# Reshaping a nanobody against the Bacillus protease Prp

A phenylalanine sits on a helix of Prp, the ribosomal processing cysteine protease of Bacillus, offering a binder a broad, oily ring to lean on. Around it lie hydrophobic strand residues and a pair of glutamates. This was the site faced by the three binding loops of a nanobody: CDR1, CDR2 and CDR3.

Target sequence: MIEINITRASNQLLKSVTISGHAEYDEPGKDIVCAGVSAVTFGAANAVEELCGIALHVEQGKSGFLRFVIPTGMDGDKLEKTHFLMEGMLVSLKTIEESYSDFIKITTN

Starting nanobody: QVQLQESGGGLVQAGGSLRLSCATSTHTDDFIAMAWFRQAPGKEREFVAVLIIALNFGDYANSVKNRFTISRDNAKNTVYLQMNSLKPEDTAVYYCAATNGVRFLRRPEAYANWGQGTQVTVSS

Predicted complex (target, then binder):
């Protein structure tokens, strides 16, 4: 199962998105879900950089996670556009979860 | 200084198989992605495959999908490209590359670390 963990700041702005789980991709259904999750998350990170000029901070761990962290301290226009694109990403991930709920779970902490 | 060294290239007949290896001077877990590119004479370097390390997910160019498999052996700090059902159009110098970025991983510009390349020649 692919696990997606979302964190939000006290003001409800997205703070981080963590992708983890599944080290093997040869199971039926997991390959297509991993492909979709990768395309949506990397695509959103690229869109934020290309359209807003903001680079997300990327972290990873040997336990098998990849985390995108939205930087703080942006001014109003960059803040609004960056979070709009990242909320759009979350909607896309929820769309995948609805179709593939046996293979992906999204949790907000 | 991270170093990447390819090996396993050679001459093979069409329909045959080869396995390329890319040994790293550091742990493969130190990178977000490791990839294979290839360059035939007179052509630009083209994407072949990428492994997103933390997710153990491989992505492939359409021309090699279902024939090539990217994998890693973490204990050996090595990434592999298993190439099956080889065709003359697969003839090229194959390059291993590595990055700590997430931007446009099918583009050569995404990669800061490159090997020297290994020649693969597929005869008909």
């Amino acid at each position: 199962m692919i696990e997606i963990n979302i964190t939000r700041a006290s003001n409800q702005l997205l703070k981080s998105v963590t992708i983890s789980g599944h080290a093997e991709y040869d199971e039926p259904g997991k390959d297509i879900v991993c492909a979709g999750v990768s395309a949506v998350t990397f695509g959103a990170a690229n869109a934020v950089e290309e359209l807003c000029g903001i680079a997300l901070h990327v972290e990873q761990g040997k336990s098998g996670f990849l985390r995108f962290v939205i930087p703080t301290g942006m001014d109003g226009d960059k803040l609004e556009k960056t979070h709009f694109l990242m909320e759009g990403m979350l909607v896309s991930l929820k769309t995948i979860e609805e179709s593939y709920s046996d293979f992906i779970k999204i949790t907000t902490n | 200084q991270v170093q990447l060294q390819e090996s396993g290239g050679g001459l093979v007949q069409a329909g045959g198989s080869l396995r390329l290896s890319c040994a790293t001077s550091t742990h493969t877990d130190d990178f977000i992605a490791m990839a294979w590119f290839r360059q035939a004479p007179g052509k630009e370097r083209e994407f072949v495959a990428v492994l997103i390390i933390a997710l153990n997910f491989g992505d492939y160019a359409n021309s090699v999908k279902n024939r090539f498999t990217i994998s890693r052996d973490n204990a050996k700090n090595t990434v592999y490209l298993q190439m099956n059902s080889l065709k003359p159009e697969d003839t090229a110098v194959y390059y291993c590359a590595a990055t700590n970025g997430v931007r446009f991983l099918r583009r050569p510009e995404a990669y800061a670390n490159w090997g020297q390349g290994t020649q693969v020649t597929v005869s008909s």

Numbering runs sequentially along each chain, with no antibody scheme, making that phenylalanine the target's F42. A script chose the replacements, always in the nanobody, and each design was built on and compared with the best design so far. Every structure and binding effect here was computed rather than measured.

## 1. Positions 30, 54 and 102

The first design combined D to Y at position 30, A to E at 54 and V to T at 102. D30 and A54 only grazed the target near its Q60, while V102, in CDR3, rested against the target's F42, V58 and F68.

Together, the replacements were predicted to weaken binding. Y30 stayed peripheral and E54 reached the target's Q60 and G61. T102 kept valine's neighbors but brought a hydroxyl among them, a plausible cost that was not isolated.

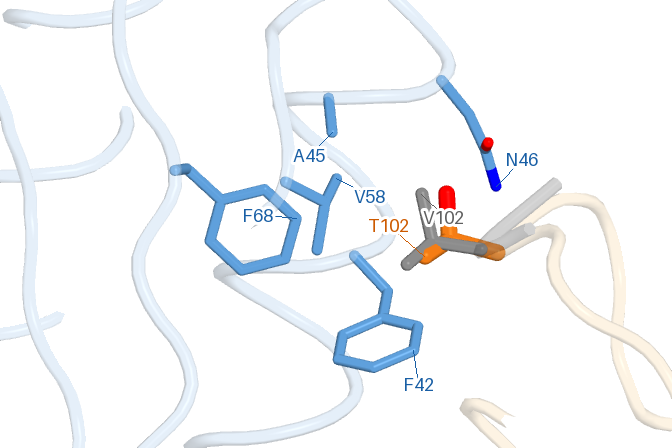
V to T at position 102 near the target's F42, V58 and F68, with the old side chain gray, the new one orange and target residues blue. The close-ups each come from a single predicted structure, whose polar contacts are dashed; the text counts only contacts that most of the models share.

## 2. Positions 29, 55 and 56

Next came D to E at position 29, L to E at 55 and N to Q at 56. D29 touched the target's K62 and made a backbone hydrogen bond with its Q60. L55 met the target's I19, and N56 hydrogen-bonded to its A23 backbone.

Predicted affinity declined sharply, and the nanobody could not be placed reliably. A charge beside hydrophobic I19 is one suspect.

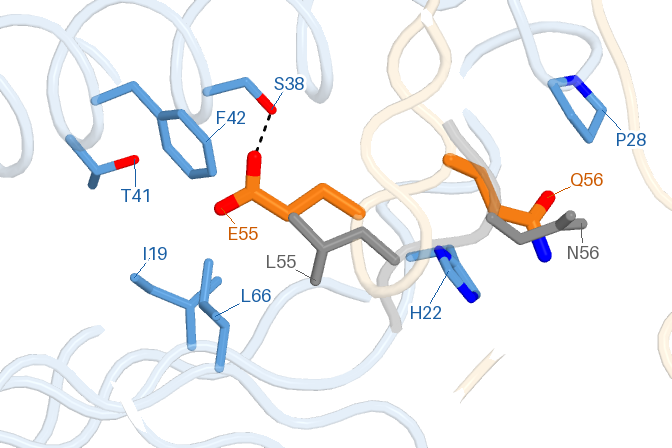
L to E at position 55 and N to Q at 56, near the target's I19, H22 and S38.

## 3. Positions 31, 55 and 104

This design carried F to Y at position 31, L to D at 55 and F to Y at 104. F31 made a backbone hydrogen bond with the target's Q60, L55 touched its I19, and F104 lay against its N46 and E50.

The computed verdict was strongly unfavorable, with no dependable binding mode. Again an acid had replaced L55, though the other changes may have contributed.

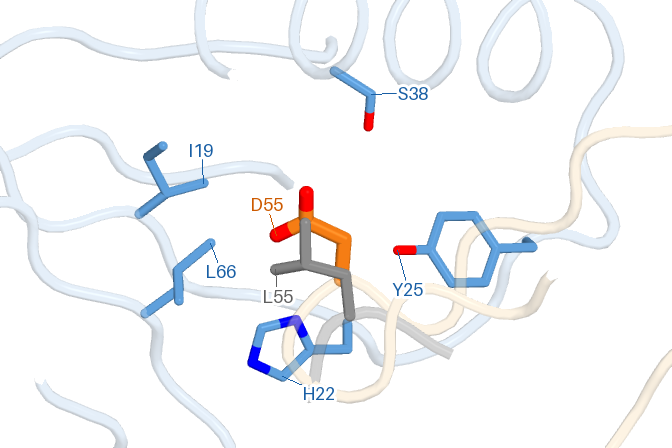
L to D at position 55, near the target's I19, H22 and L66.

## 4. Positions 30, 103 and 105

Here D to Y at position 30 joined R to H at 103 and L to K at 105. D30 brushed the target's Q60, R103 formed salt bridges with its E49 and E50, and L105 leaned on its F42.

The modelled effect was severely detrimental, and no convincing complex emerged. Histidine, shorter and mostly neutral, would struggle to keep those salt bridges, while lysine would bring charge to an oily contact.

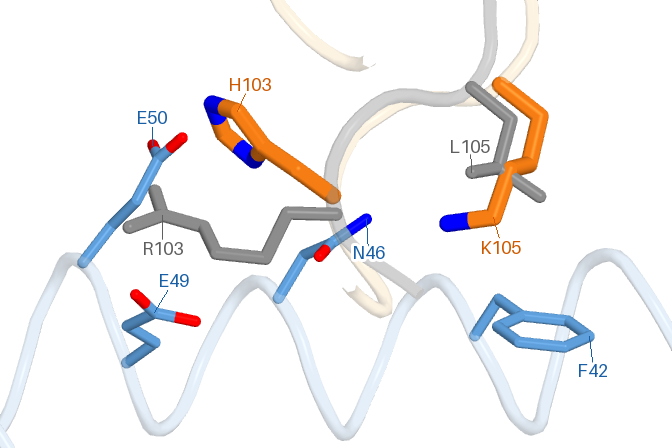
R to H at position 103 and L to K at 105, near the target's F42, E49 and E50.

## 5. Positions 54, 57 and 104

The replacements were A to F at position 54, F to S at 57 and F to R at 104. A54 skimmed the target's Q60, G64 and F65. F57 covered its helical C34, A35 and S38, and F104 met its N46 and E50.

Predicted binding weakened greatly, leaving the pose uncertain. Losing the rings at 57 and 104 may have cost considerable packing, but the individual effects could not be separated.

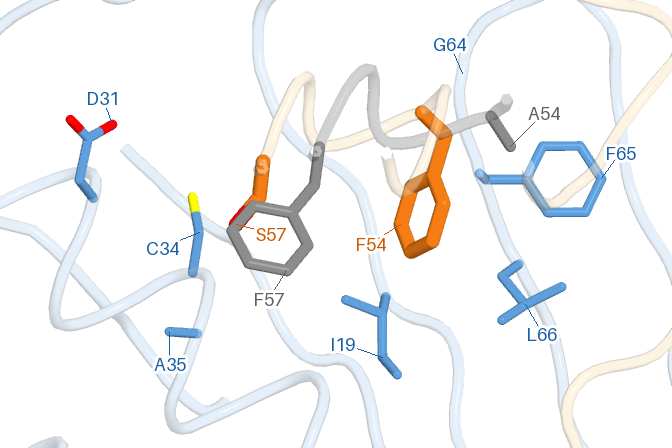
A to F at position 54 and F to S at 57, near the target's C34, A35 and F65.

## 6. Position 105

L to N at position 105 changed only the CDR3 leucine resting on the target's F42.

Computed affinity fell steeply. N105 held no lasting contact, and the nanobody's I52 and V102 also left F42, although its F104 moved in. The leucine seemed to support a whole hydrophobic cluster that a polar amide could not maintain.

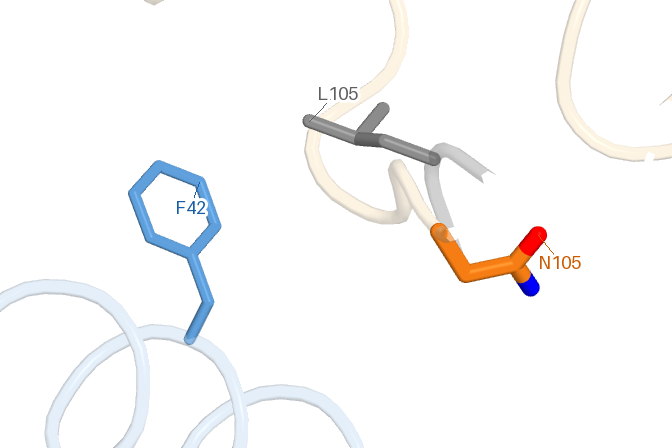
L to N at position 105, beside the target's F42.

## 7. Position 32

I to S at position 32 altered a CDR1 residue in contact with the target's V58.

The prediction was strongly unfavorable, with no trustworthy placement. Small, polar serine probably removed hydrophobic bulk needed against the strand or within the loop.

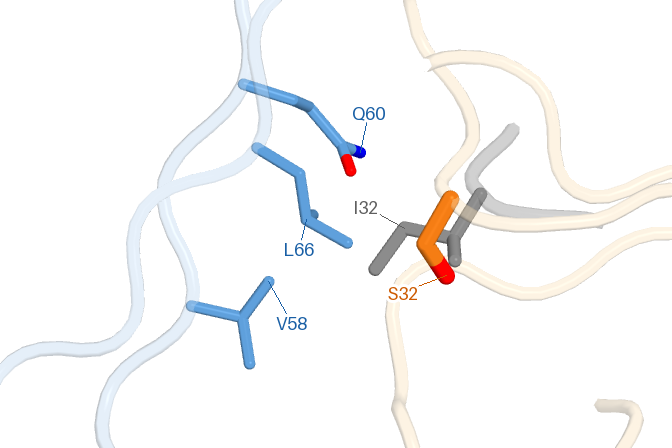
I to S at position 32, near the target's V58, Q60 and L66.

## 8. Positions 52, 58 and 104

This design made I to F at position 52, G to S at 58 and F to A at 104. I52 touched the target's F42, the nanobody's G58 grazed its Y25, and F104 lay on its N46 and E50.

The expected effect on binding was highly detrimental, and the complex was left unresolved. Alanine gave up most of the surface at 104, though either CDR2 change could also have mattered.

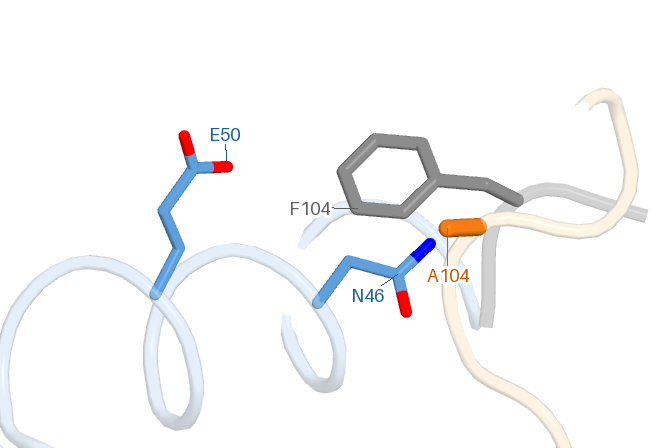
F to A at position 104, near the target's N46 and E50.

## 9. Position 54

A to F at position 54 now came alone. The CDR2 alanine had only skimmed the target's Q60, G64 and F65.

It was predicted to strengthen binding, and this became the best design so far. F54 reached the target's I19, F42, G64, F65 and L66, apparently filling hydrophobic space that a methyl group left empty. The nanobody's L55 shifted from the target's I19 to its C34. Design 5's loss therefore probably arose from the accompanying replacements.

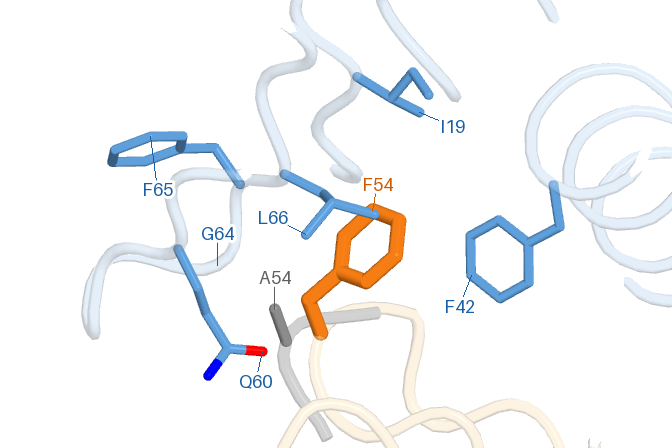
A to F at position 54, among the target's I19, F42, F65 and L66.

## 10. Position 55

L to I at position 55 swapped the leucine touching the target's C34 for its isomer.

Predicted affinity declined. I55 still touched C34, so the contacts do not explain the loss; branching nearer the backbone may suit this loop less well.

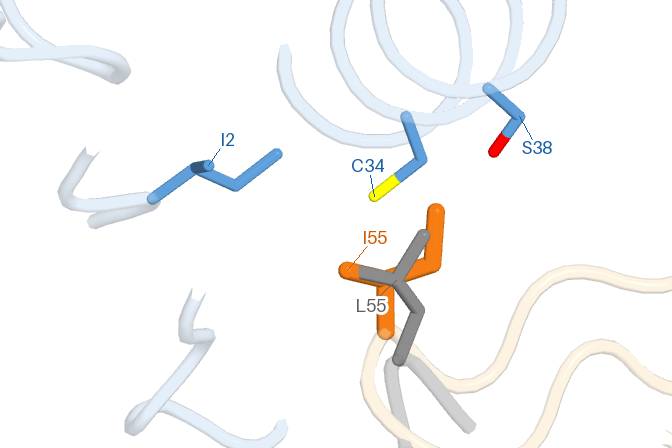
L to I at position 55, near the target's I2, C34 and S38.

## 11. Positions 29, 32 and 104

This design brought D to F at position 29, I to V at 32 and F to Y at 104. D29 had its backbone hydrogen bond with the target's Q60, I32 now touched its L66, and F104 met its N46 and E50.

The computed call was favorable, and all three replacements were carried forward. F29 spread over the target's K62, S63 and G64, while V32 made only light contact. Y104 kept a ring against the target's E50 and added a hydrogen bond to it. Either aromatic change could explain the gain.

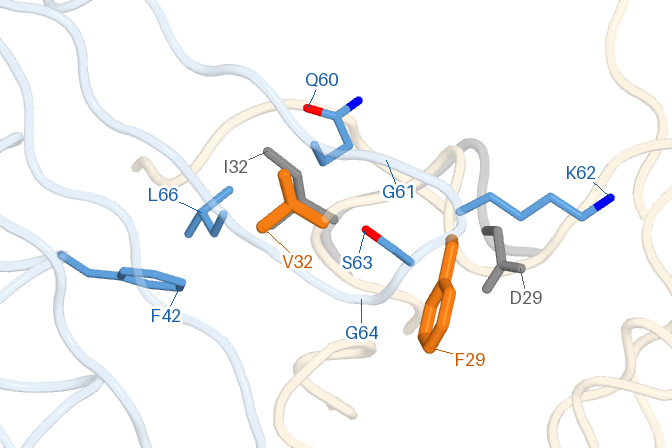
D to F at position 29 and I to V at 32, near the target's K62, G64 and L66.

## 12. Position 55

L to S at position 55 shortened a side chain now lying against the target's I2 and C34.

The modelled effect was severely detrimental. S55 lost both partners and merely brushed the target's G21 and H22, suggesting that this spot needed leucine's nonpolar reach.

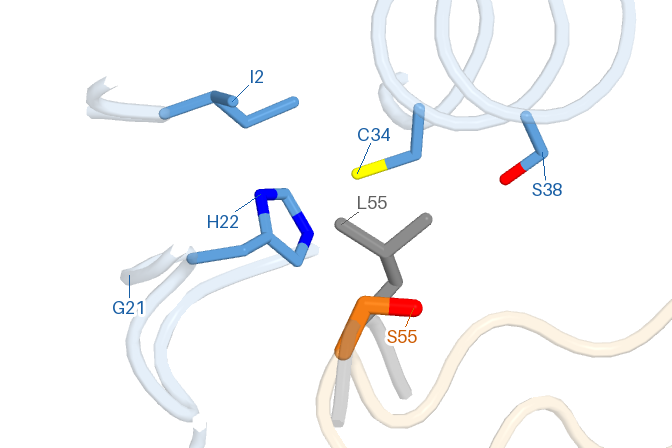
L to S at position 55, near the target's I2, G21, H22 and C34.

## 13. Positions 29, 54 and 100

The replacements were F to Y at position 29, F to S at 54 and N to H at 100. F29 covered the target's K62 to G64, F54 lay among its I19, S20 and G64 to L66, and N100 hydrogen-bonded to its Q60.

Predicted binding weakened. Y29 kept the target's K62, S54 retained only its G64 and F65, and H100 made no lasting contact. Emptying the hydrophobic space at 54 was a likely contributor.

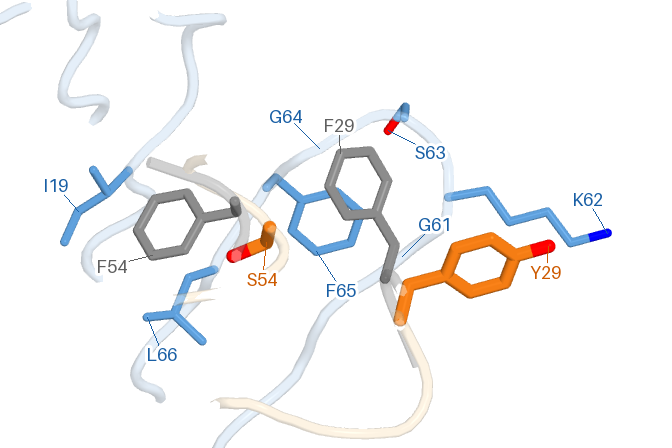
F to S at position 54 and F to Y at 29, near the target's I19, K62 and F65.

## 14. Position 54

F to D at position 54 changed just the ring nestled by the target's I19, F65 and L66.

Computed affinity dropped sharply, and no credible pose was found. Aspartate would both remove the ring's packing and put a charge in nonpolar surroundings.

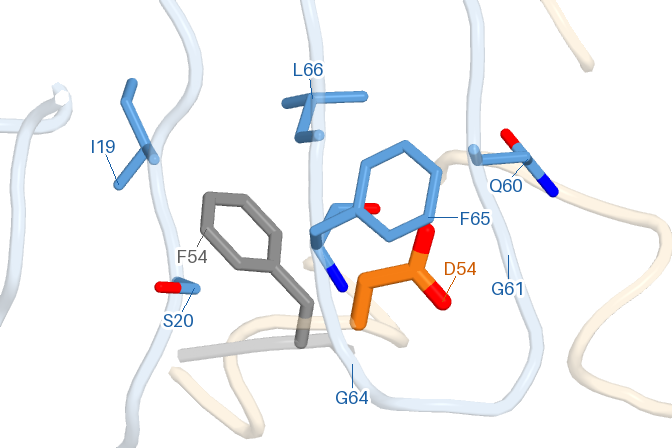
F to D at position 54, near the target's I19, F65 and L66.

## 15. Positions 52, 100 and 109

Here I to Y at position 52 accompanied N to T at 100 and E to D at 109. I52 touched the target's F42, N100 hydrogen-bonded to its Q60, and E109 had no persistent partner on the target.

The prediction was favorable, making this the best design so far. Y52 spanned the target's S38 and F42, and the nanobody's F54 regained F42. T100 gave up the hydrogen bond, and D109 stayed off the interface. Broader coverage of the helix by tyrosine is a plausible, though not isolated, explanation.

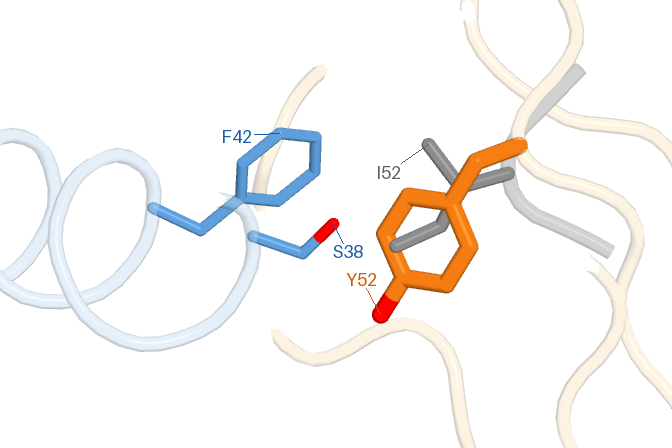
I to Y at position 52, beside the target's S38 and F42.

## 16. Position 29

F to P at position 29 replaced the CDR1 ring lying along the target's G61, K62 and G64.

The predicted effect was detrimental. P29 lost contact, and the nanobody's D30 moved against the target's Q60 to K62. Proline's short reach and constrained backbone probably made that a poor exchange.

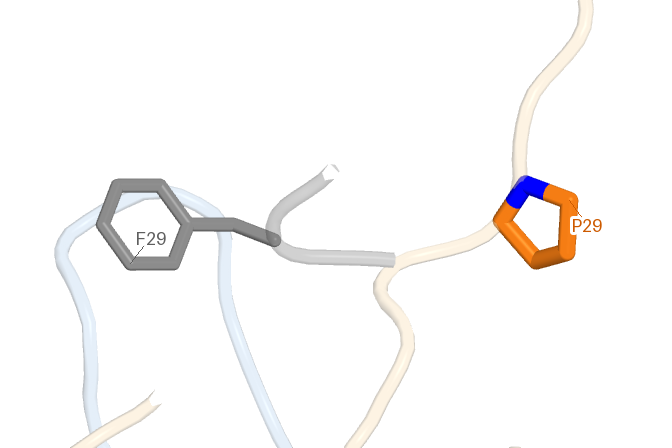
F to P at position 29, with the earlier nanobody overlaid on the new pose.

## 17. Position 105

L to N at position 105 returned in the updated nanobody, where the leucine still leaned on the target's F42.

Modelled binding weakened greatly, this time without a reliable pose. The added aromatics evidently could not make up for losing this hydrophobic contact.

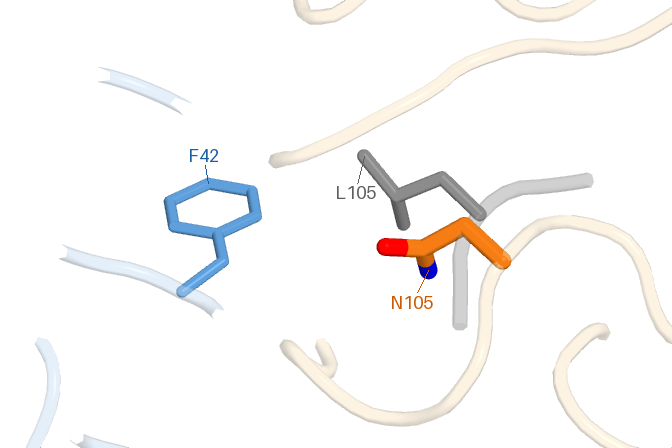
L to N at position 105, next to the target's F42.

## 18. Positions 52, 54 and 104

This design made Y to H at position 52, F to L at 54 and Y to V at 104. Y52 covered the target's S38 and F42, F54 met its I19, F42, F65 and L66, and Y104 lay on its N46 and E50, hydrogen-bonding to the latter.

Predicted affinity fell steeply. H52 kept its partners, but L54 missed F42 and V104 only grazed N46. The nanobody's R103 also lost its bonds to the target's N46 and E50. The smaller side chains probably loosened both loops' grip.

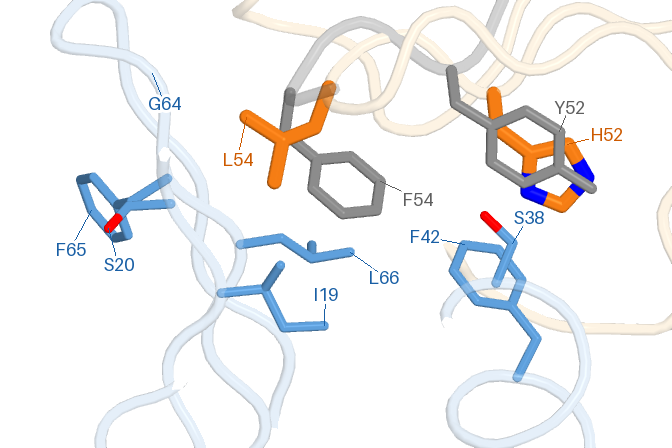
F to L at position 54 and Y to H at 52, near the target's I19, S38 and F42.

## 19. Positions 54, 55 and 100

The replacements were F to W at position 54, L to Y at 55 and T to S at 100. F54 sat among the target's I19, F42, F65 and L66, L55 touched its I2 and C34, and T100 brushed its V58 and Q60.

The computed verdict was strongly unfavorable. W54 lost I19 and F42, which Y55 took over while hydrogen-bonding to the target's T41. S100 remained marginal, and the nanobody's F29 left the target's K62 and G64. The larger rings may have forced a poorer arrangement despite their new contacts.

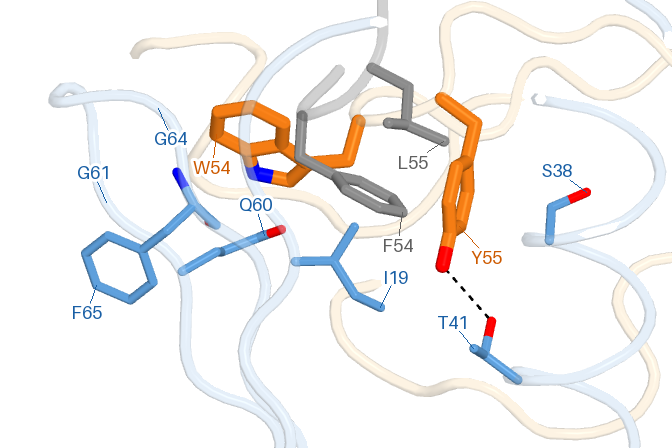
F to W at position 54 and L to Y at 55, near the target's I19, T41 and F65.

## What Prp asks of a binder

Design 15 was the overall best, combining the replacements from designs 9, 11 and 15. It was predicted to bind far better than the starting nanobody, with a confidently modelled interface.

Final nanobody: QVQLQESGGGLVQAGGSLRLSCATSTHTFDFVAMAWFRQAPGKEREFVAVLYIFLNFGDYANSVKNRFTISRDNAKNTVYLQMNSLKPEDTAVYYCAATTGVRYLRRPDAYANWGQGTQVTVSS

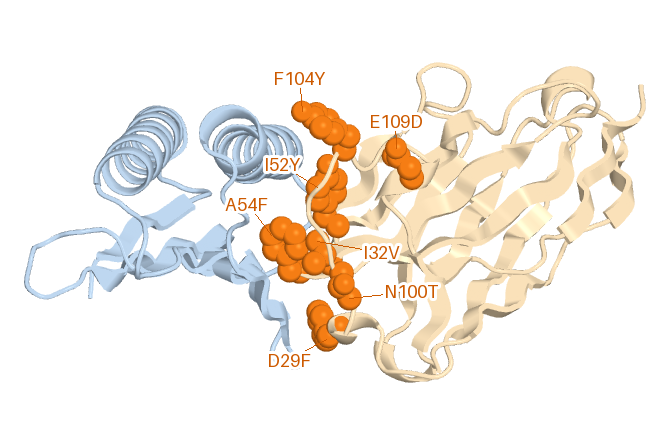
The final complex, with the target pale blue, the nanobody pale orange and side chains that differ from the start as orange spheres.

The predictions favor a hydrophobic collar around the target's F42, formed by the nanobody's V32, Y52, F54, V102 and L105. Single replacements give the firmest support to phenylalanine at 54, leucine at 105 and a nonpolar residue at 32. Near the target's C34, they favor leucine at 55, where even isoleucine fell short.

At the edges, the preferred design placed aromatic rings at 29, along the target's K62 loop, and at 57, over its C34 and A35. It met the target's acidic E49 and E50 with arginine at 103 and a hydrogen-bonding tyrosine at 104. Much of that evidence came from combined replacements and is less certain.

The predictions argue against small polar or charged side chains at 32, 54, 55 and 105, and against proline at 29. Designs that removed the ring at 104 or enlarged 54 and 55 together also fared badly, suggesting that this site rewards a close fit more than sheer bulk.